Substitutions in a minibinder against a DUF6941 family protein

The target was a DUF6941 family protein from Herbaspirillum huttiense, possibly a single domain of it.

Target sequence: MNNRQIYVIYCDDIRVEMGNKQSLMGVYNTELVVPNLPTSLPKLAICVRIFTPADQPFKEIFIKAMLDDQVLGEAPADPSLLKEMKMSPAFDEDGKSVCYGEISIIMAFAPFVIPHECRLKIHVTIDGELFKGPPLLLRTPLENESVSFAPV

Starting binder sequence: SSEEALEALEEWAEENLEAILESIEESDDDDDDDVKERAAAYVKIGKPEGSDSYYAIIANLTERYR

Modelled complex:
């Protein structure tokens, strides 16, 4: 029942690679610092991964990206995609593993407009239950933060 | 410009969707329900009203048996 999980990663770009894997470029931690506001980025990308136990398939998924309370983009997951999710018997006990159903969602915004200090948020509703990803804080530098131009 | 941003997102979506669909075609087997589930994908491109930004969403169902 509480075995559903979401992952949210904010980054500059996402490319799906051959072999069903992803490259995430310019991954942000908890904050995105810009020299001044308002501003815009050429692109911002978001990787969202959604997991459910094999015996609890999704019926309905809805994703929202928001700046504070303003919706930037939203979509239901395609219901036909959810119907395609077949859960085989999970292996359990004595060396068996439980399979998970997964929906991978990638988003991009271009341009990504930042009007003022705010939080970029991802909310996922799975069968009516709300899951909140960690927000990305969008801000300008703190008073002494500009001195952090260390070479890396 | 808005037209350049839309073209960039359409190209981004097309390239990523193509990669996903190629993976799905490789896993297209018979109706052996005992092995694994299918993968499927779709794309949405949108523009919120009153916005100069475009967004693209690609959803992909991926299954892992072990």
């Amino acid at each position: 029942m509480n075995n559903r999980q979401i992952y949210v990663i904010y980054c500059d770009d996402i490319r799906v690679e051959m072999g069903n894997k992803q490259s995430l470029m310019g991954v942000y931690n908890t904050e995105l610092v810009v020299p001044n506001l308002p501003t815009s980025l050429p692109k911002l990308a978001i990787c969202v991964r959604i997991f459910t136990p094999a015996d609890q398939p999704f019926k309905e998924i809805f994703i929202k990206a928001m700046l504070d309370d303003q919706v930037l983009g939203e979509a239901p997951a395609d219901p036909s995609l959810l119907k395609e999710m077949k859960m085989s018997p999970a292996f359990d006990e004595d060396g068996k593993s439980v399979c998970y159903g997964e929906i991978s969602i990638i988003m991009a915004f271009a341009p990504f407009v930042i009007p003022h200090e705010c939080r970029l948020k991802i909310h996922v509703t799975i069968d009516g239950e709300l899951f909140k990803g960690p927000p990305l804080l969008l801000r300008t530098p703190l008073e002494n933060e500009s001195v952090s131009f260390a070479p890396v | 410009s808005s037209e350049e941003a839309l073209e960039a997102l359409e190209e981004w979506a097309e390239e990523n969707l193509e990669a996903i669909l190629e993976s799905i075609e490789e896993s297209d087997d018979d109706d052996d329900d005992d092995v694994k589930e299918r993968a499927a994908a779709y794309v949405k491109i949108g523009k919120p009203e009153g916005s100069d930004s475009y967004y693209a969403i690609i959803a992909n169902l991926t299954e892992r048996y072990r």

All structures and binding changes here were predicted by computation, and none was checked by measurement.

The first mutant changed leucine 9 to asparagine and asparagine 60 to threonine. In the starting design, which served as the reference, Leu9 on the binder's helix rested against target Ala108 and Ala110, while Asn60 on its second strand paired backbones with target Ser104. The pair appeared to have no effect on predicted binding and was not kept. Asn9 hydrogen-bonded to the backbone of target Ala110, and Thr60 preserved the strand pairing. Either both substitutions were harmless or their effects cancelled.

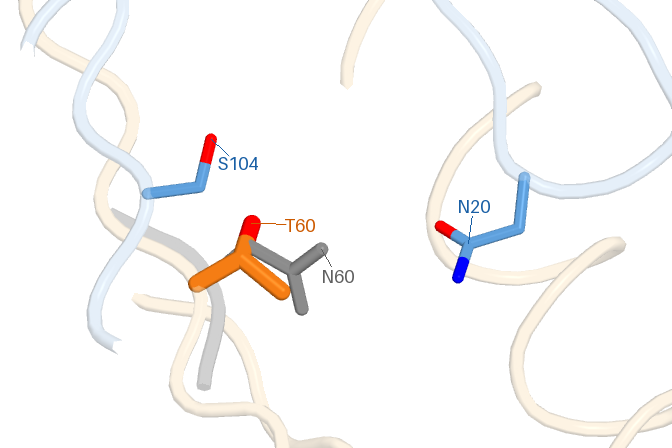
Asparagine 60 to threonine, with the old side chain in gray, the new one in orange, and target Asn20 and Ser104 in blue. Dashes in these pictures mark polar contacts in a single prediction; a bond that most other predictions lack is treated as absent in the text.

Next came tryptophan 12 to leucine and asparagine 16 to methionine, both on the helix. Trp12 had hydrogen-bonded to target Asp13 and the Ile14 backbone while covering Ile106, Met107 and Ala108. Asn16 had bonded to the backbone of target Ile14 and Val16. The mutant was classed as strongly affinity-reducing in the prediction. No reliable binding pose emerged, but leucine is smaller than tryptophan and neither new side chain can donate a hydrogen bond, so the helix probably lost its anchorage.

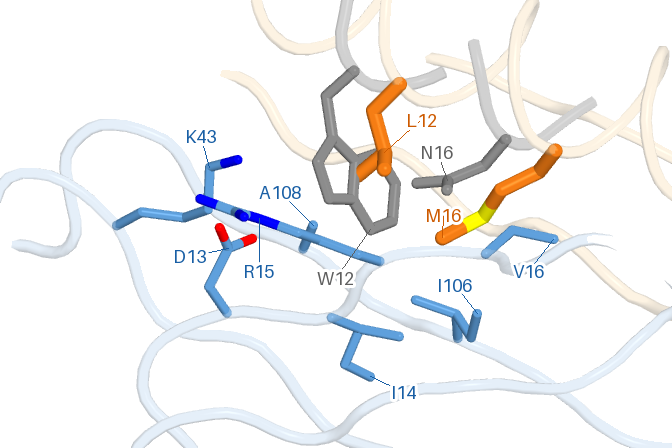
Tryptophan 12 to leucine and asparagine 16 to methionine, with target Asp13, Ile14, Val16, Ile106 and Ala108.

Leucine 9 to asparagine was then tried alone, again replacing the side chain against target Ala108 and Ala110. If tested, it was expected to come out behind the reference. Asn9 bonded to the target's Ala110 backbone as before, which apparently did not repay the lost hydrophobic packing. This suggested that Thr60 had offset a penalty in the first mutant.

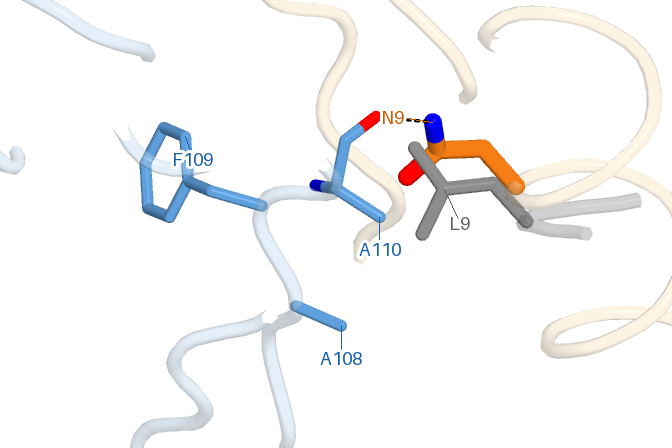
Leucine 9 to asparagine, with target Ala108, Phe109 and Ala110.

Glutamate 37 to glutamine altered a first-strand residue that only grazed target Lys86, Met87 and Ser88. The computed verdict for binding was no change. Gln37 lay marginally against target Asn20 instead, and with so little contact either way, its charge probably mattered little.

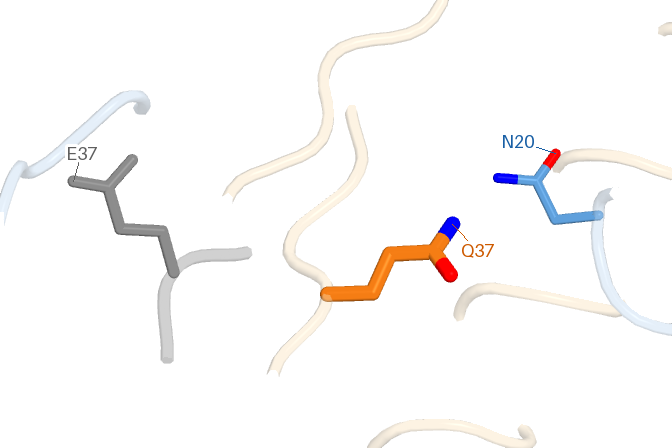
Glutamate 37 to glutamine near target Asn20, with the old binder superimposed on the new pose.

Another mutant combined serine 53 to phenylalanine, tyrosine 55 to phenylalanine and threonine 62 to histidine. Ser53, in the binder's loop, had hydrogen-bonded to the backbone of target Pro111. On the second strand, Tyr55 had contacted target Leu72, Gly73 and Phe109 and bonded to the Glu74 backbone, while Thr62 paired with target Glu102. The set appeared to impair predicted binding. Phe53 settled against target Leu72, Phe109 and Pro111, Phe55 retained Gly73 and Phe109, and His62 stayed paired. The lost hydrogen bonds may have outweighed the added packing, though no single substitution could be blamed.

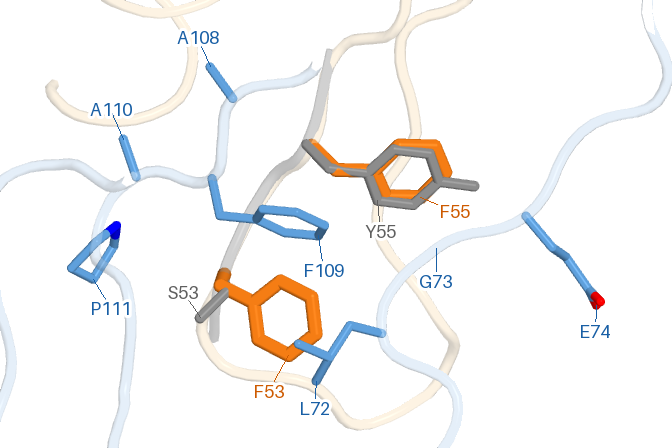
Tyrosine 55 to phenylalanine and serine 53 to phenylalanine, with target Leu72, Gly73, Glu74, Phe109 and Pro111.

Tyrosine 55 to arginine came with tyrosine 65 to proline. Tyr55 had occupied the patch around target Gly73 and Phe109, and Tyr65, at the strand's far end, had leaned on target Ser88 and Cys99. The predicted classification was affinity-reducing. Arg55 held on to target Phe109 alone, Pro65 made no lasting contact, and binder Lys44 lost its bond to target Glu74. Lost aromatic packing was a plausible cause, as was proline's poor fit in a strand.

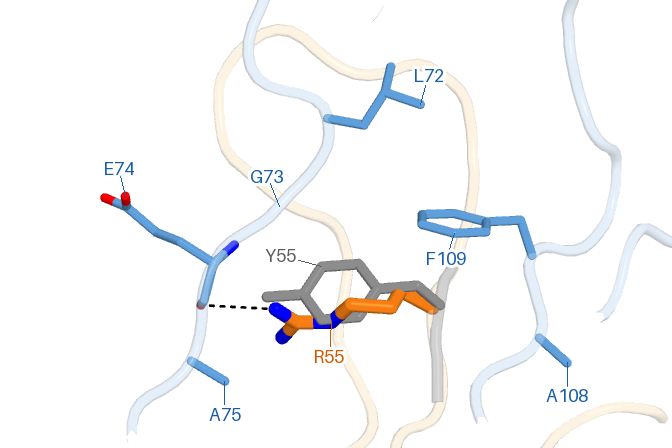
Tyrosine 55 to arginine, with target Leu72, Gly73, Glu74 and Phe109.

Glutamate 22 to leucine and alanine 56 to methionine followed. Glu22 on the helix had no stable target contact, while Ala56 paired backbones with target Ala108. This mutant was expected to fall far behind the reference. Leu22 brushed target Met18 and Met56 stayed paired, while binder Tyr42 left target Leu81 and binder Arg66 gained target Val98. These contacts did not explain so large a drop, though crowding by the longer methionine was one possibility.

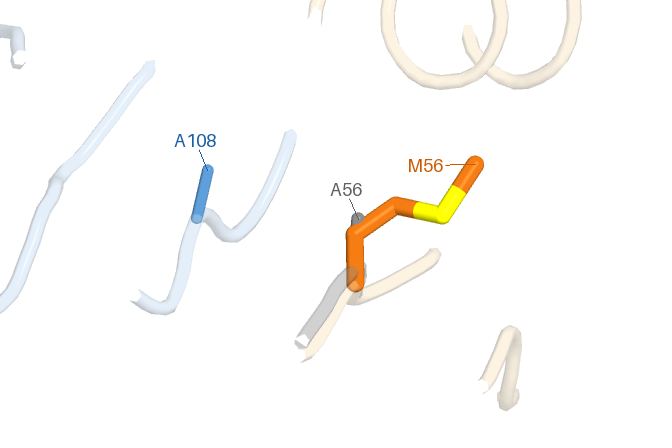
Alanine 56 to methionine, with target Ala108.

Glutamate 22 to aspartate was paired with threonine 62 to glutamine. Glu22 had stood clear of the target, and Thr62 had bonded through its backbone to target Glu102. For modelled binding, the verdict was no change. Asp22 remained out of contact, and Gln62 kept the pairing and added a hydrogen bond to target Asn20. Such a bond may gain little when it merely replaces bonds to water.

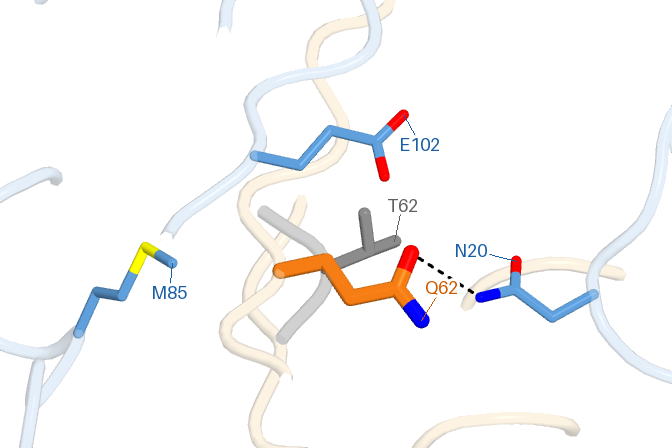
Threonine 62 to glutamine, with target Asn20, Met85 and Glu102.

The next mutant carried aspartate 52 to tyrosine, asparagine 60 to glutamine and glutamate 63 to aspartate. Loop residue Asp52 had skimmed target Pro111, Asn60 had paired with target Ser104, and Glu63 had loosely bordered the target around Lys86 and Gly101. The combination appeared to leave predicted binding unchanged, so the starting design remained the reference. Tyr52 stayed peripheral, Gln60 added a bond to target Asn20, and Asp63 met target Met85 and Lys86, bonding to the latter's backbone. Again, extra polar contacts seemed to buy little.

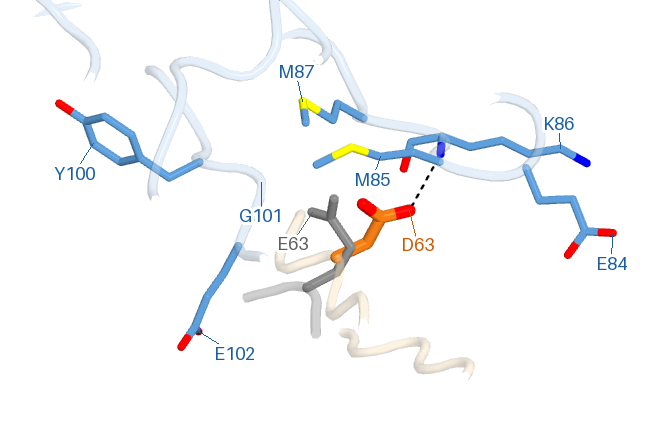
Glutamate 63 to aspartate, with target Met85, Lys86, Met87 and Glu102.

Aspartate 28 to glutamate, tyrosine 42 to tryptophan and tyrosine 55 to phenylalanine were introduced together. Asp28 on the helix had no persistent contact. Tyr42 on the first strand had bonded to the backbone of target Pro76 and Asp78 and touched Ala77 and Leu81, while Tyr55 had its bond to target Glu74. The mutant was predicted to be affinity-enhancing and became the reference. Glu28 stayed off the interface, Trp42 lay against target Leu81, and Phe55 against target Gly73 and Phe109. The larger ring at position 42 may have suited that hydrophobic spot, but hydrogen bonds were lost and the contacts gave no clear explanation.

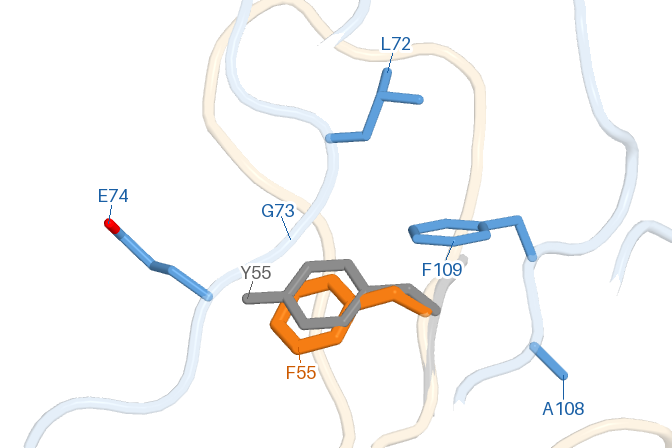
Tyrosine 55 to phenylalanine, with target Leu72, Gly73, Glu74 and Phe109.

On that background came arginine 38 to aspartate, serine 53 to aspartate and alanine 59 to asparagine. Arg38 on the first strand had sat near the like charge of target Lys86, Ser53 had bonded to target Pro111, and Ala59 had lightly touched target Ser104 and Ile105. If tested, the mutant was expected to trail the reference by a wide margin. It could not be placed on the target with confidence. Aspartate cannot replace serine as a donor to a backbone carbonyl, and Asn59 may have crowded the paired strand, but both explanations were conjecture.

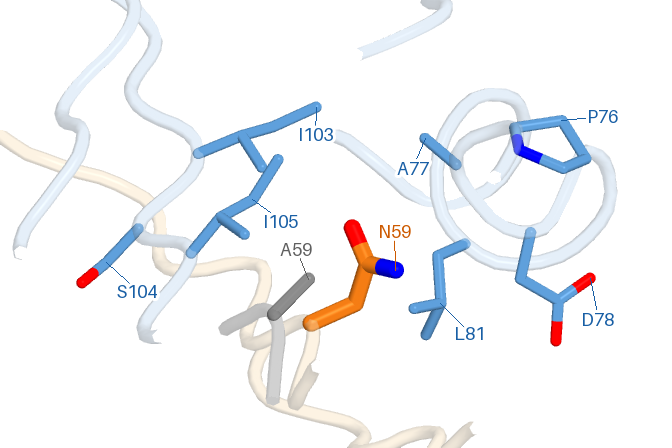
Alanine 59 to asparagine, with target Leu81, Ile103, Ser104 and Ile105.

Asparagine 60 to threonine was then made alone. In this reference, Asn60 hydrogen-bonded to target Asn20 besides pairing with Ser104. The predicted verdict for binding was improvement, and the substitution was carried forward. Thr60 gave up the Asn20 bond but stayed paired. Binder Arg64 gained backbone pairing with target Tyr100, and binder Lys44 and Glu63 reached target Ala75 and Met85, respectively. Beta-branched threonine favors strand geometry and probably steadied the strand, consistent with its apparent compensation for Asn9 earlier.

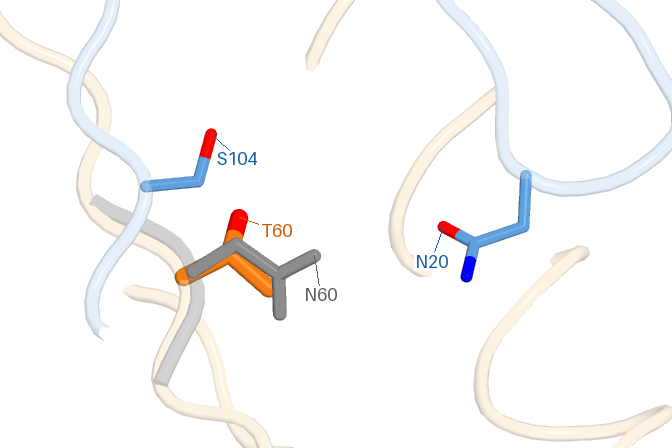
Asparagine 60 to threonine, with target Asn20 and Ser104.

Isoleucine 20 to valine came with aspartate 52 to glutamine. Ile20 on the helix had rested on target Val16, and Asp52 had grazed target Pro111 and Val113. The pair appeared to make no difference to computed binding and was dropped. Val20 still reached target Val16 and Gln52 settled against target Val113, while other contacts were traded along the strands. Valine presumably preserved enough of the hydrophobic contact.

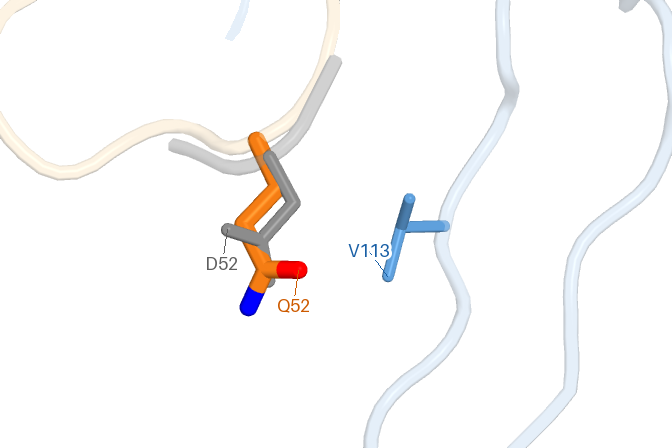
Aspartate 52 to glutamine, with target Val113.

Arginine 38 to phenylalanine replaced a side chain that now only brushed target Glu84 and Lys86. It was classified as affinity-neutral in the prediction, and the reference stood. Phe38 lay against target Glu84, a charged neighbor that probably offered an aromatic ring little reward.

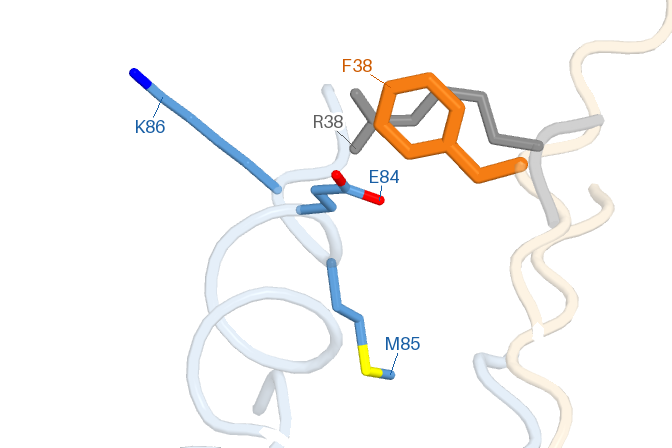
Arginine 38 to phenylalanine, with target Glu84, Met85 and Lys86.

Tryptophan 42 to isoleucine was combined with phenylalanine 55 to tyrosine. Trp42 had covered target Ala75, Pro76, Ala77 and Leu81, and Phe55 had touched target Gly73 and Phe109. The mutant was expected to come out ahead and became the reference. Tyr55 regained its bond to the target's Glu74 backbone, while Ile42 only skimmed target Met85. The pose shifted, bringing binder Ala39 against target Leu82 and Lys86 and letting binder Arg38 bond to target Asn20. The restored hydroxyl, the new seating or both could have been responsible.

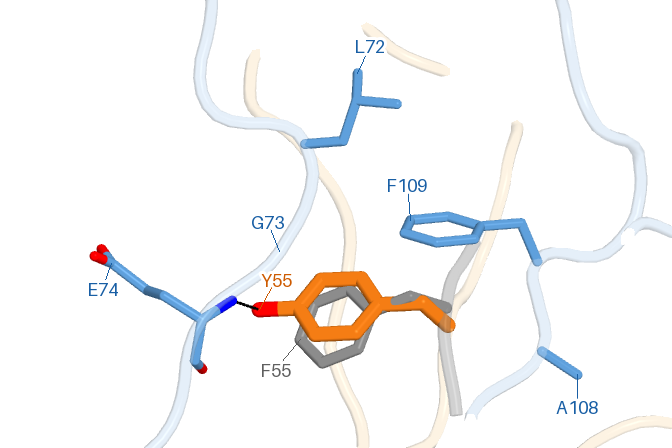
Phenylalanine 55 to tyrosine, with target Gly73, Glu74 and Phe109.

Isoleucine 20 to threonine revisited the helix contact with target Val16. The computed verdict for binding was impairment, and isoleucine stayed. Thr20 hardly reached Val16, and packing was also lost at target Ala75, Pro111 and Val98. Since the similarly sized valine had been tolerated alongside Gln52, polarity was a likelier problem than size.

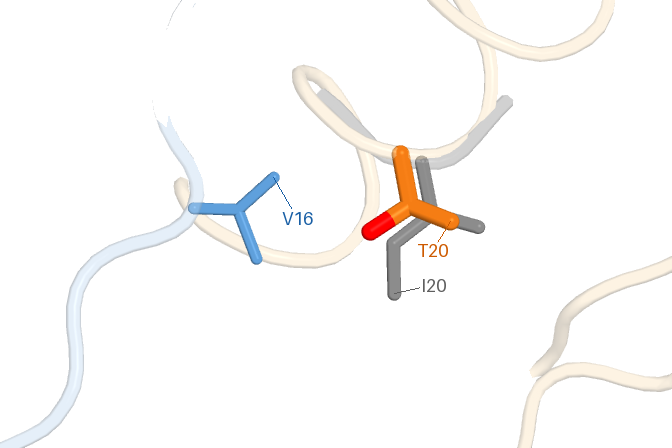
Isoleucine 20 to threonine, with target Val16.

The best design overall therefore carried aspartate 28 to glutamate, tyrosine 42 to isoleucine and asparagine 60 to threonine. It was predicted to bind far better than the start, with a confidently modelled interface.

Final binder sequence: SSEEALEALEEWAEENLEAILESIEESEDDDDDDVKERAAAIVKIGKPEGSDSYYAIIATLTERYR

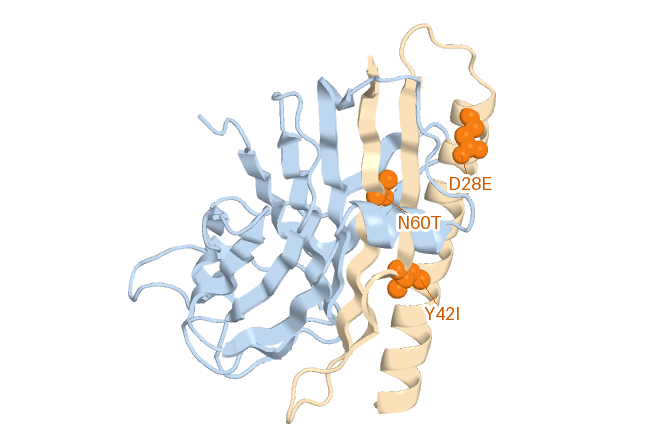
The final complex, with the target in pale blue, the binder in pale orange, and side chains that differ from the start as orange spheres.

The predictions favored a binder whose second strand paired along the target from Ala110 to Ser97, through the backbones of the even-numbered binder residues from 54 to 66. Strand-friendly threonine at position 60 was the only substitution that helped in isolation. On that strand, Ile57, Ile58 and Leu61 supplied hydrophobic contact with target Met107, Ile106 and Ile103, respectively. Binder position 55 suited an aromatic ring against target Gly73 and Phe109, with tyrosine adding a bond to Glu74, whereas position 42 did not need to be aromatic. On the helix, the favored residues were hydrophobic ones at 9 and 20, with Trp12 and Asn16 providing both packing and hydrogen bonds.

The predictions argued against polar replacements at binder positions 9 and 20. Less certainly, because the substitutions came in groups, they disfavored replacing Trp12, Asn16 or Ser53, enlarging Ala56 or Ala59, and placing arginine at 55 or proline at 65. Extra polar contacts at the edge of the interface brought little predicted benefit.